# Reading a minibinder's interface with a peroxiredoxin, one mutation at a time

Our starting design was a 71-residue minibinder, and its target was a peroxiredoxin family protein from Cytophagales. Every structure and binding effect you will meet here, however plausible, was computed rather than measured.

The target sequence: MLADKRKITIHRRGQANVDGQTIQLSELKGKYTLIEFWASWCGPCRAFNPELVELYNDQGFEILGVSLDSNKEKWEKAIEKDGLTWPNVSDLKGDNNEAAMIYGVRDIPDNFLIDENGIIIDRFIRGEKLQMRLKQLFNEKDGL

The starting binder: RLEVPLSPDMTGREAVEAIVAEFIRKYPELREEGEKLLRDFEEYGIDLDEFNASQLRNRIRYLERVVEENQ

Modelled complex:
């Protein structure tokens, strides 16, 4: 468990989507954002994608995919095959992805759940834990 | 740590299989996690023969994290 929470600040440079458009984290305006580090060649990442798609369609949170691919064609094909409709970016530098290095991502899958102020509130959260966490967070938003 | 005897003559498939075999040998209680890694490559059409050294090291680090999370 981290001793101190870190604020994510990738806003200055961003990375490009498959169409070459630069997307910065600050452009995502949701209450909660999941930053998902993955790659087309990462089997466990791919196995997680269908669950993310289902949750994304059911919940009002944002996702930013950050790919450790170095081959654009394989990255694009994996996005299409897995049905990933959220913003997806990469600098195509593989393990040397600059975002991955900044946030200390040494292997994938990995992710960070951040709040609207950019504060990391969970790390490497998936499956039932992610589903329950999102329900809790949105229940708090509803003011119950 | 996983210390896997890899050689330059190995295909990417042979290297990944060697990595998983050593993982299972050292941590037999995590056999399913290692076998699932191999199954995922087939399920998602990942061409193991195109794996490079960086991708292999990433997979080794991943399996080491699986060990840490289960200890």
């Amino acid at each position: 468990m981290l001793a101190d929470k870190r604020k994510i600040t990738i806003h200055r440079r961003g990375q490009a989507n498959v169409d070459g458009q630069t997307i910065q984290l600050s452009e995502l305006k949701g209450k909660y954002t999941l930053i998902e580090f993955w790659a087309s060649w990462c089997g466990p990442c791919r196995a997680f994608n269908p669950e993310l798609v289902e949750l994304y369609n059911d919940q009002g949170f944002e996702i930013l995919g950050v790919s450790l691919d170095s081959n654009k064609e394989k990255w694009e094909k994996a996005i299409e095959k897995d049905g990933l409709t959220w913003p997806n970016v990469s600098d195509l530098k593989g393990d040397n992805n600059e975002a991955a290095m900044i946030y200390g991502v040494r292997d994938i899958p990995d992710n960070f759940l951040i709040d609207e102020n950019g504060i990391i509130i969970d790390r490497f959260i998936r499956g039932e834990k992610l589903q329950m966490r999102l329900k809790q967070l949105f229940n708090e938003k509803d003011g119950l | 740590r996983l210390e896997v005897p890899l050689s330059p003559d190995m295909t990417g498939r042979e290297a990944v299989e060697a990595i998983v075999a050593e993982f299972i040998r050292k941590y037999p209680e995590l056999r399913e996690e290692g076998e699932k890694l191999l199954r995922d490559f087939e399920e998602y059409g990942i061409d193991l023969d195109e794996f490079n050294a960086s991708q292999l090291r990433n997979r080794i680090r991943y399996l080491e994290r699986v060990v840490e999370e289960n200890q």

The binder sat on the target with its second and third helices and the loop between them. From helix 2, Leu37, Asp40 and Tyr44 lay along the target's helical stretch from Gly43 to Ala47. The binder's Ile46, Phe51, Gln55, Asn58 and Arg59 gathered around the target's Trp41, while its Glu50 paired with the target's Lys74. Helix 3 also reached the target's loops at Asp95 and from Arg106 to Pro109.

Each variant was made from the running best, initially this design, and compared with it.

## 1. Gln55 to Tyr

Computationally, the binder carrying Gln55 to Tyr bound far less well than the running best. The glutamine, on helix 3, had rested against the target's Trp41. Tyrosine can stack with tryptophan, but this variant could not be placed reliably on the target. Perhaps a rigid ring was too bulky for that crowded spot.

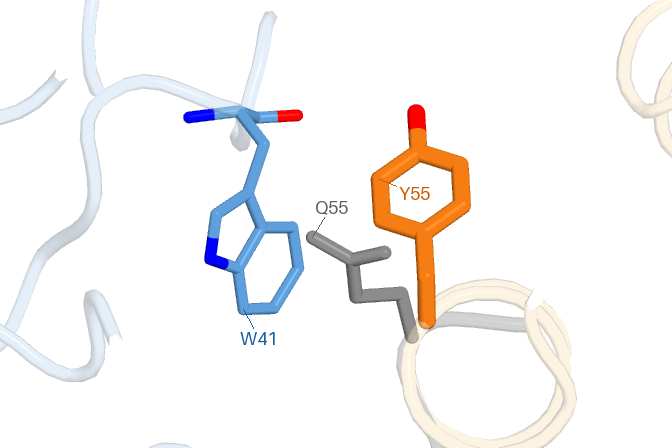
Gln55 to Tyr, overlaid on the earlier pose near Trp41, with the old side chain gray, the new one orange and target residues blue. Only one of the repeated predictions is pictured each time, with dashes for its possible hydrogen bonds; the text follows the consensus of the predictions, so the two can differ.

## 2. Arg65 to Tyr

With Arg65 to Tyr, the predicted interaction suffered badly. From helix 3, the arginine had formed a salt bridge with the target's Asp107, hydrogen-bonded to the Pro109 backbone and leaned on Phe124. Tyrosine might suit Phe124 but has no positive charge for Asp107, and no dependable pose emerged.

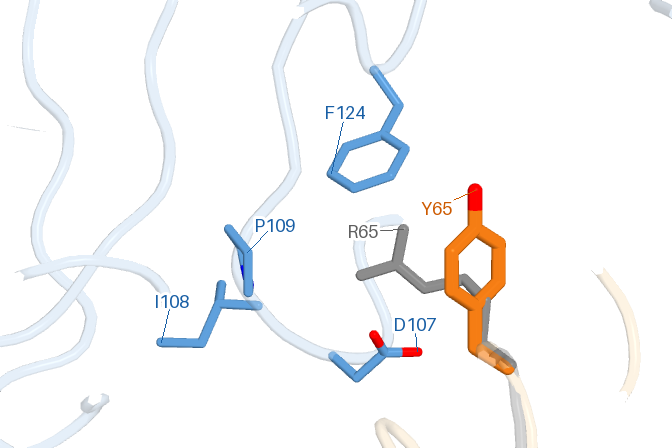
Arg65 to Tyr, overlaid on the earlier pose near the target's Asp107, Pro109 and Phe124.

## 3. Tyr44 to Arg

Next came Tyr44 to Arg, and the modelled binder fell far short of the running best. The helix 2 tyrosine had covered the target's Arg46 and Ala47. The variant's placement was uncertain, but trading a flat ring for a positive charge beside another arginine plausibly cost packing and added repulsion.

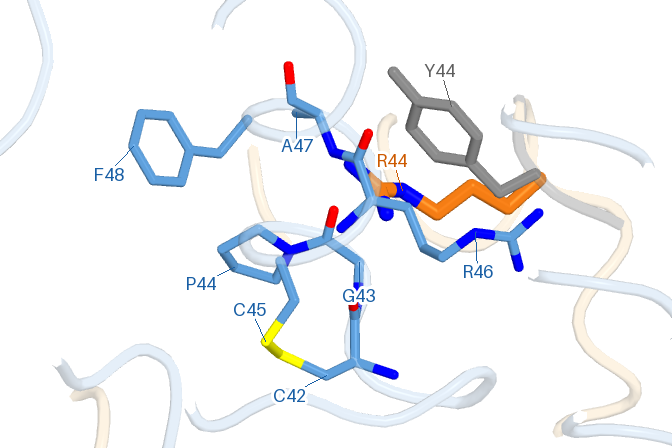
Tyr44 to Arg, overlaid on the earlier pose along the target's Cys42 to Phe48.

## 4. Arg65 to Asn

The computed effect of Arg65 to Asn was strongly unfavorable, and the binder had no clear position on the target. Asparagine can donate hydrogen bonds, but it is short and neutral. Polarity alone apparently could not replace arginine's reach to the target's Asp107 and Pro109.

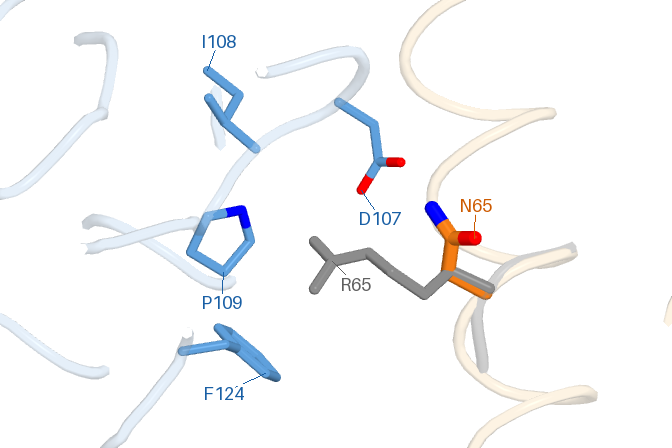
Arg65 to Asn, overlaid on the earlier pose near the target's Asp107, Pro109 and Phe124.

## 5. Glu50 to Ala

With Glu50 to Ala, the binder was expected to bind much less tightly. This loop glutamate had made a salt bridge with the target's Lys74, which a methyl group cannot do. The model settled on no trustworthy arrangement, suggesting that the charge pair helped anchor the loop.

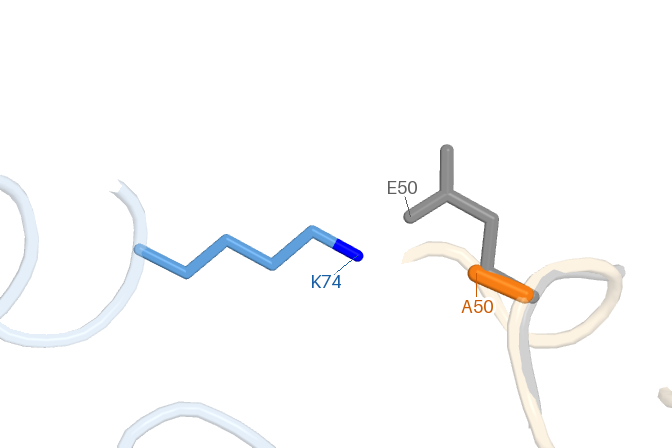
Glu50 to Ala, overlaid on the earlier pose near the target's Lys74.

## 6. Glu50 to Arg

In the calculations, Glu50 to Arg compared very unfavorably with the running best, again without a reliable pose. Reversing the charge removed the partner of the target's Lys74 and could have introduced repulsion. Since alanine also fared badly, losing the acid may have been explanation enough.

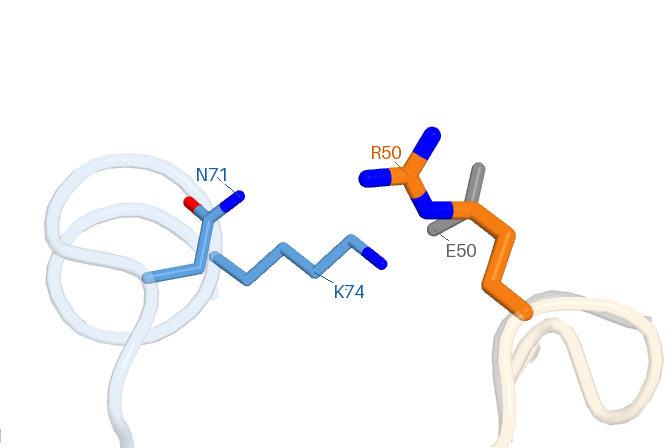
Glu50 to Arg, overlaid on the earlier pose near the target's Asn71 and Lys74.

## 7. Phe51 to Leu

The predicted interaction suffered with Phe51 to Leu, though less than with the earlier mutations. The loop phenylalanine had lain against the target's Trp41. Leucine kept the hydrophobic character but offered a smaller, nonaromatic surface, probably a poorer match for tryptophan. Its own contacts remained uncertain.

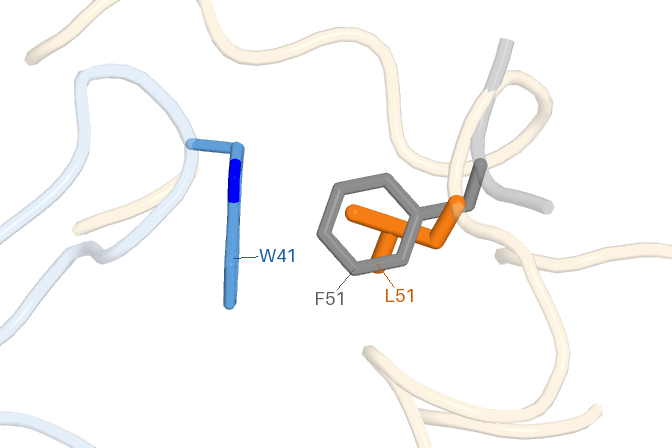
Phe51 to Leu beside the target's Trp41.

## 8. Arg65 to Met

On assessment, Arg65 to Met was predicted to underperform the running best by a wide margin, with no convincing pose. Methionine is long and flexible, so it might still have reached the target's Phe124. Like tyrosine and asparagine, however, it is uncharged, which points to the salt bridge with the target's Asp107 as the common loss.

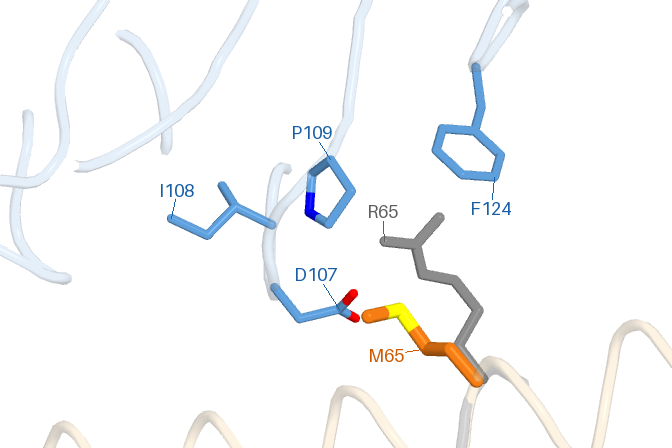
Arg65 to Met, overlaid on the earlier pose near the target's Asp107, Pro109 and Phe124.

## 9. Leu37 to His

The computed effect of Leu37 to His was strongly favorable, and this variant became the running best. Both side chains, on helix 2, touched the target's Pro44, so the visible changes lay elsewhere. The binder's Asp40 gained contact with the target's Pro44 and Ala47, and its Phe41 with the target's Cys42, although its Arg61 lost a salt bridge to Asp95. A compact, flat ring against the proline may have let helix 2 seat more snugly.

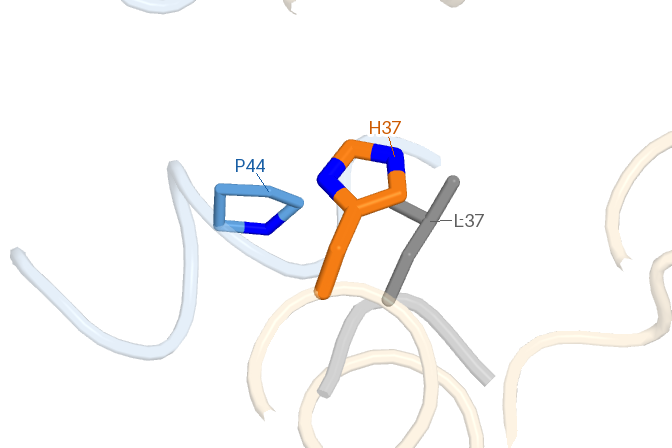
Leu37 to His beside the target's Pro44.

## 10. Phe41 to His

With Phe41 to His added, the binder was expected to bind more tightly. The helix 2 phenylalanine had touched the target's Cys42, Gly43 and Pro44. Histidine gave up Cys42, kept the other contacts and hydrogen-bonded to the Gly43 backbone. Glycine leaves its backbone accessible, which probably rewarded a ring with a polar edge. The running best now carried His37 and His41.

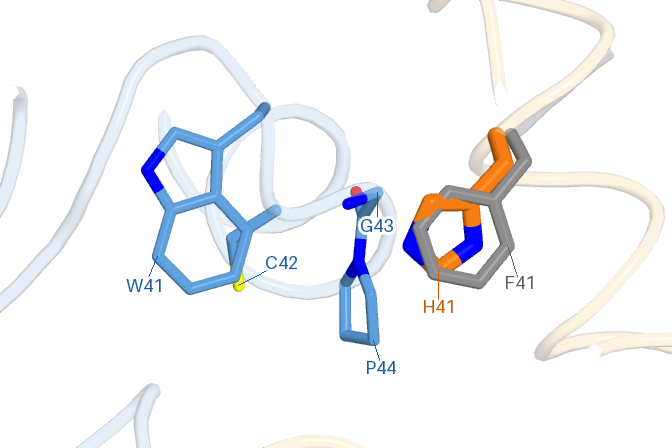
Phe41 to His beside the target's Trp41, Cys42, Gly43 and Pro44.

## 11. Arg61 to Tyr

Computationally, the binder carrying Arg61 to Tyr bound comparably to the running best, which stayed in place. This helix 3 arginine had by now regained its salt bridge with the target's Asp95, and it hydrogen-bonded to the Arg106 backbone. Tyrosine lost both bonds but still lay against the target's Arg106 and Asp107. The binder's Asn58 picked up a bond to the Arg106 backbone, perhaps compensating.

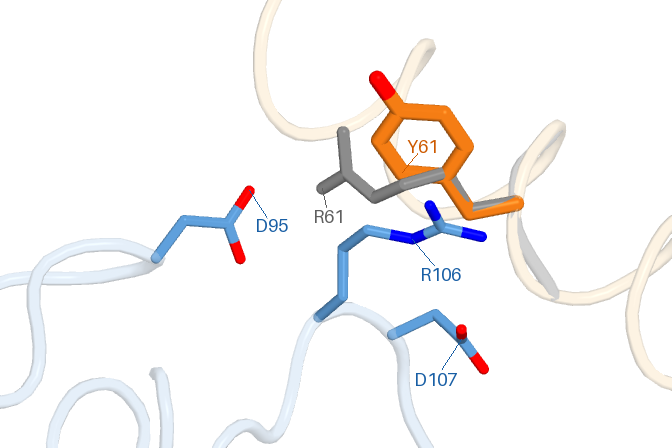
Arg61 to Tyr beside the target's Asp95, Arg106 and Asp107.

## 12. Lys36 to Met

With Lys36 to Met, the modelled interaction suffered severely. Old and new side chains alike only grazed the target's Ala47 from helix 2, so direct contacts do not explain the result. Elsewhere, the binder's Asp40 lost the target's Pro44 and Ala47, and its Asn58 lost the hydrogen bond to Asp95, hinting at an indirect shift.

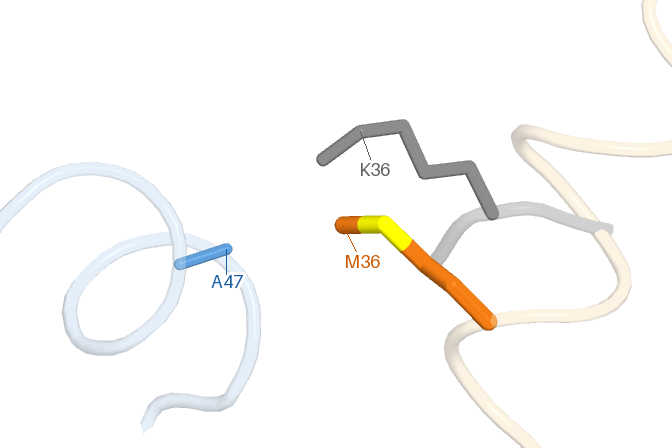
Lys36 to Met near the target's Ala47.

## 13. Asn58 to Phe

Asn58 to Phe was predicted to perform far below the running best. From helix 3, the asparagine had touched the target's Trp41 and Asp107 while hydrogen-bonding to Asp95 and the Ile108 backbone. Phenylalanine spread farther, reaching the target's Leu68, but could make neither bond. The binder's Tyr62 also lost contact with the target's Asp107 and Ile108, and its Arg65 no longer leaned on Asp110. The ring seems to have left polar groups unsatisfied and disturbed its neighbors.

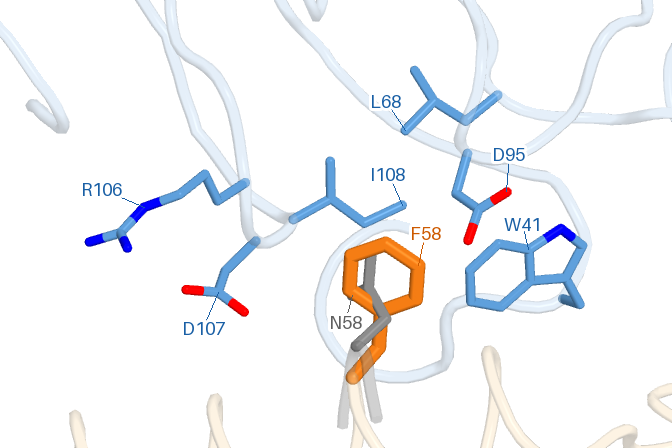
Asn58 to Phe among the target's Trp41, Leu68, Asp95, Arg106, Asp107 and Ile108.

## 14. Glu50 to Leu

For Glu50 to Leu, the calculated effect was highly unfavorable. Leucine merely brushed the target's Lys74, where glutamate had made its salt bridge, and the binder's Tyr62 lost touch with the target's Ile108. Taken with alanine and arginine, this suggested that the position needed negative charge, whatever the replacement's size.

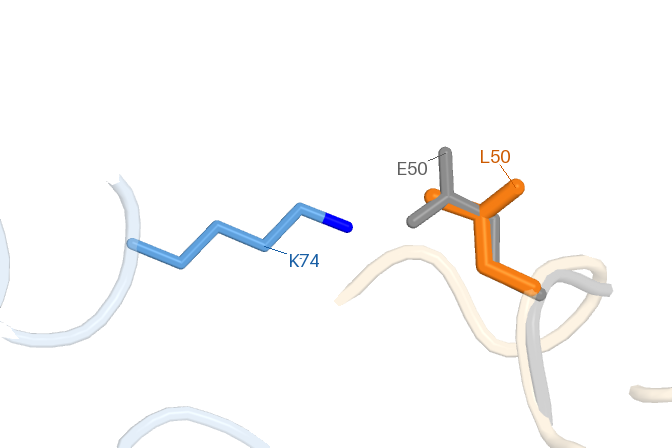
Glu50 to Leu near the target's Lys74.

## 15. His41 to Met

With His41 to Met, the binder was expected to bind far more weakly, and its placement became doubtful. Methionine could offer neither histidine's hydrogen bond to the target's Gly43 backbone nor a flat face for Pro44. Phenylalanine had been workable here without that bond, so ring shape probably mattered too.

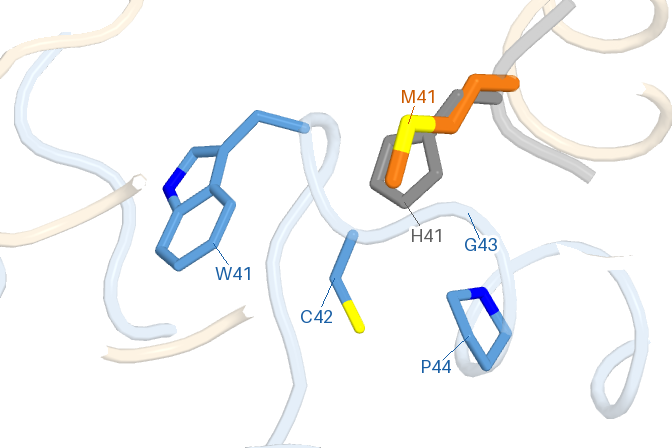
His41 to Met beside the target's Trp41, Cys42, Gly43 and Pro44.

## 16. His37 to Tyr

In the model, the binder carrying His37 to Tyr bound much less well than the running best. Tyrosine still touched the target's Pro44, but the interface rearranged. The binder's Arg57 gained a salt bridge to the target's Asp95, and its Arg59 a hydrogen bond to the Trp41 backbone. Meanwhile, its Asp40, Phe51 and Ser54 lost their holds on the target's Pro44, Trp41 and Asp95, respectively. The larger ring may have spoiled the seating that histidine allowed.

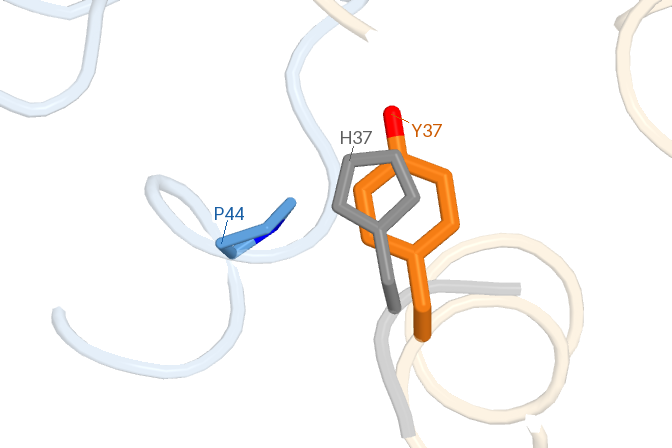
His37 to Tyr beside the target's Pro44.

## 17. Arg59 to Pro

The predicted interaction suffered greatly with Arg59 to Pro. The arginine had hydrogen-bonded to the target's Ile108 backbone, whereas proline kept no lasting contact. The binder's Asn58 also lost its bond to the target's Asp95, and its Arg61 and Tyr62 lost packing against Arg106 and Asp107, respectively. Proline lacks the backbone hydrogen that a helix needs, so it may have distorted helix 3 as well.

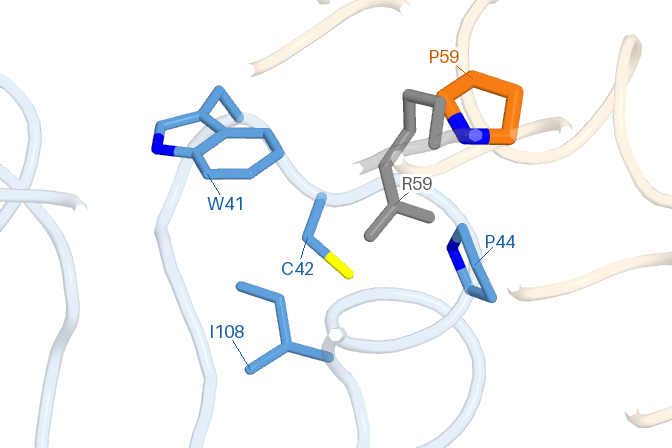
Arg59 to Pro near the target's Trp41, Cys42, Pro44 and Ile108.

## What this target wants

The best design overall was variant 10, which combined Leu37 to His with Phe41 to His. It was predicted to bind far better than the starting design, and its interface was modelled with confidence.

The final binder: RLEVPLSPDMTGREAVEAIVAEFIRKYPELREEGEKHLRDHEEYGIDLDEFNASQLRNRIRYLERVVEENQ

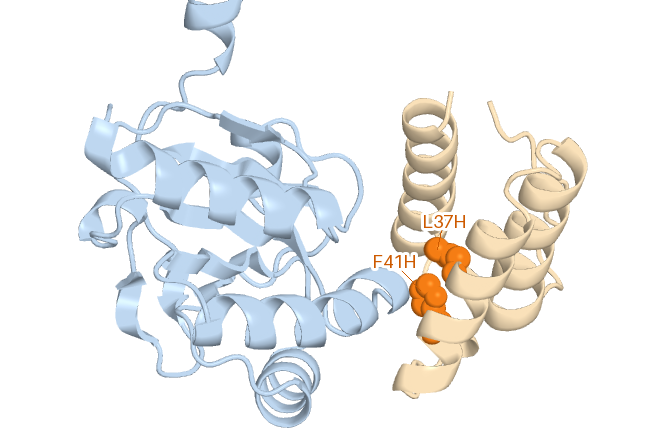
The final complex, with the target pale blue, the binder pale orange and the mutated His37 and His41 side chains as orange spheres.

So what should you take away? Along the target's Gly43 and Pro44, the predictions favored compact, polar rings at binder positions 37 and 41, the latter bonding to the target's backbone. They favored keeping the binder's aromatic Tyr44 over the target's Arg46 and Ala47, and its Phe51 and slender Gln55 against the target's Trp41.

Around those surfaces, they favored well-matched polar partners: the binder's Glu50 for the target's Lys74, its Arg65 for Asp107 and Asp110, its small Asn58 for Asp95 and the Ile108 backbone, and its Arg59 for that same backbone. Binder position 61 was more forgiving, accepting tyrosine as well as arginine.

The predictions argued against removing the charge at binder positions 50 or 65, putting bulky rings at 37, 55 or 58, placing a positive charge at 44, or introducing proline at 59. They also favored keeping the binder's Lys36, even though it sat at the very edge of the interface.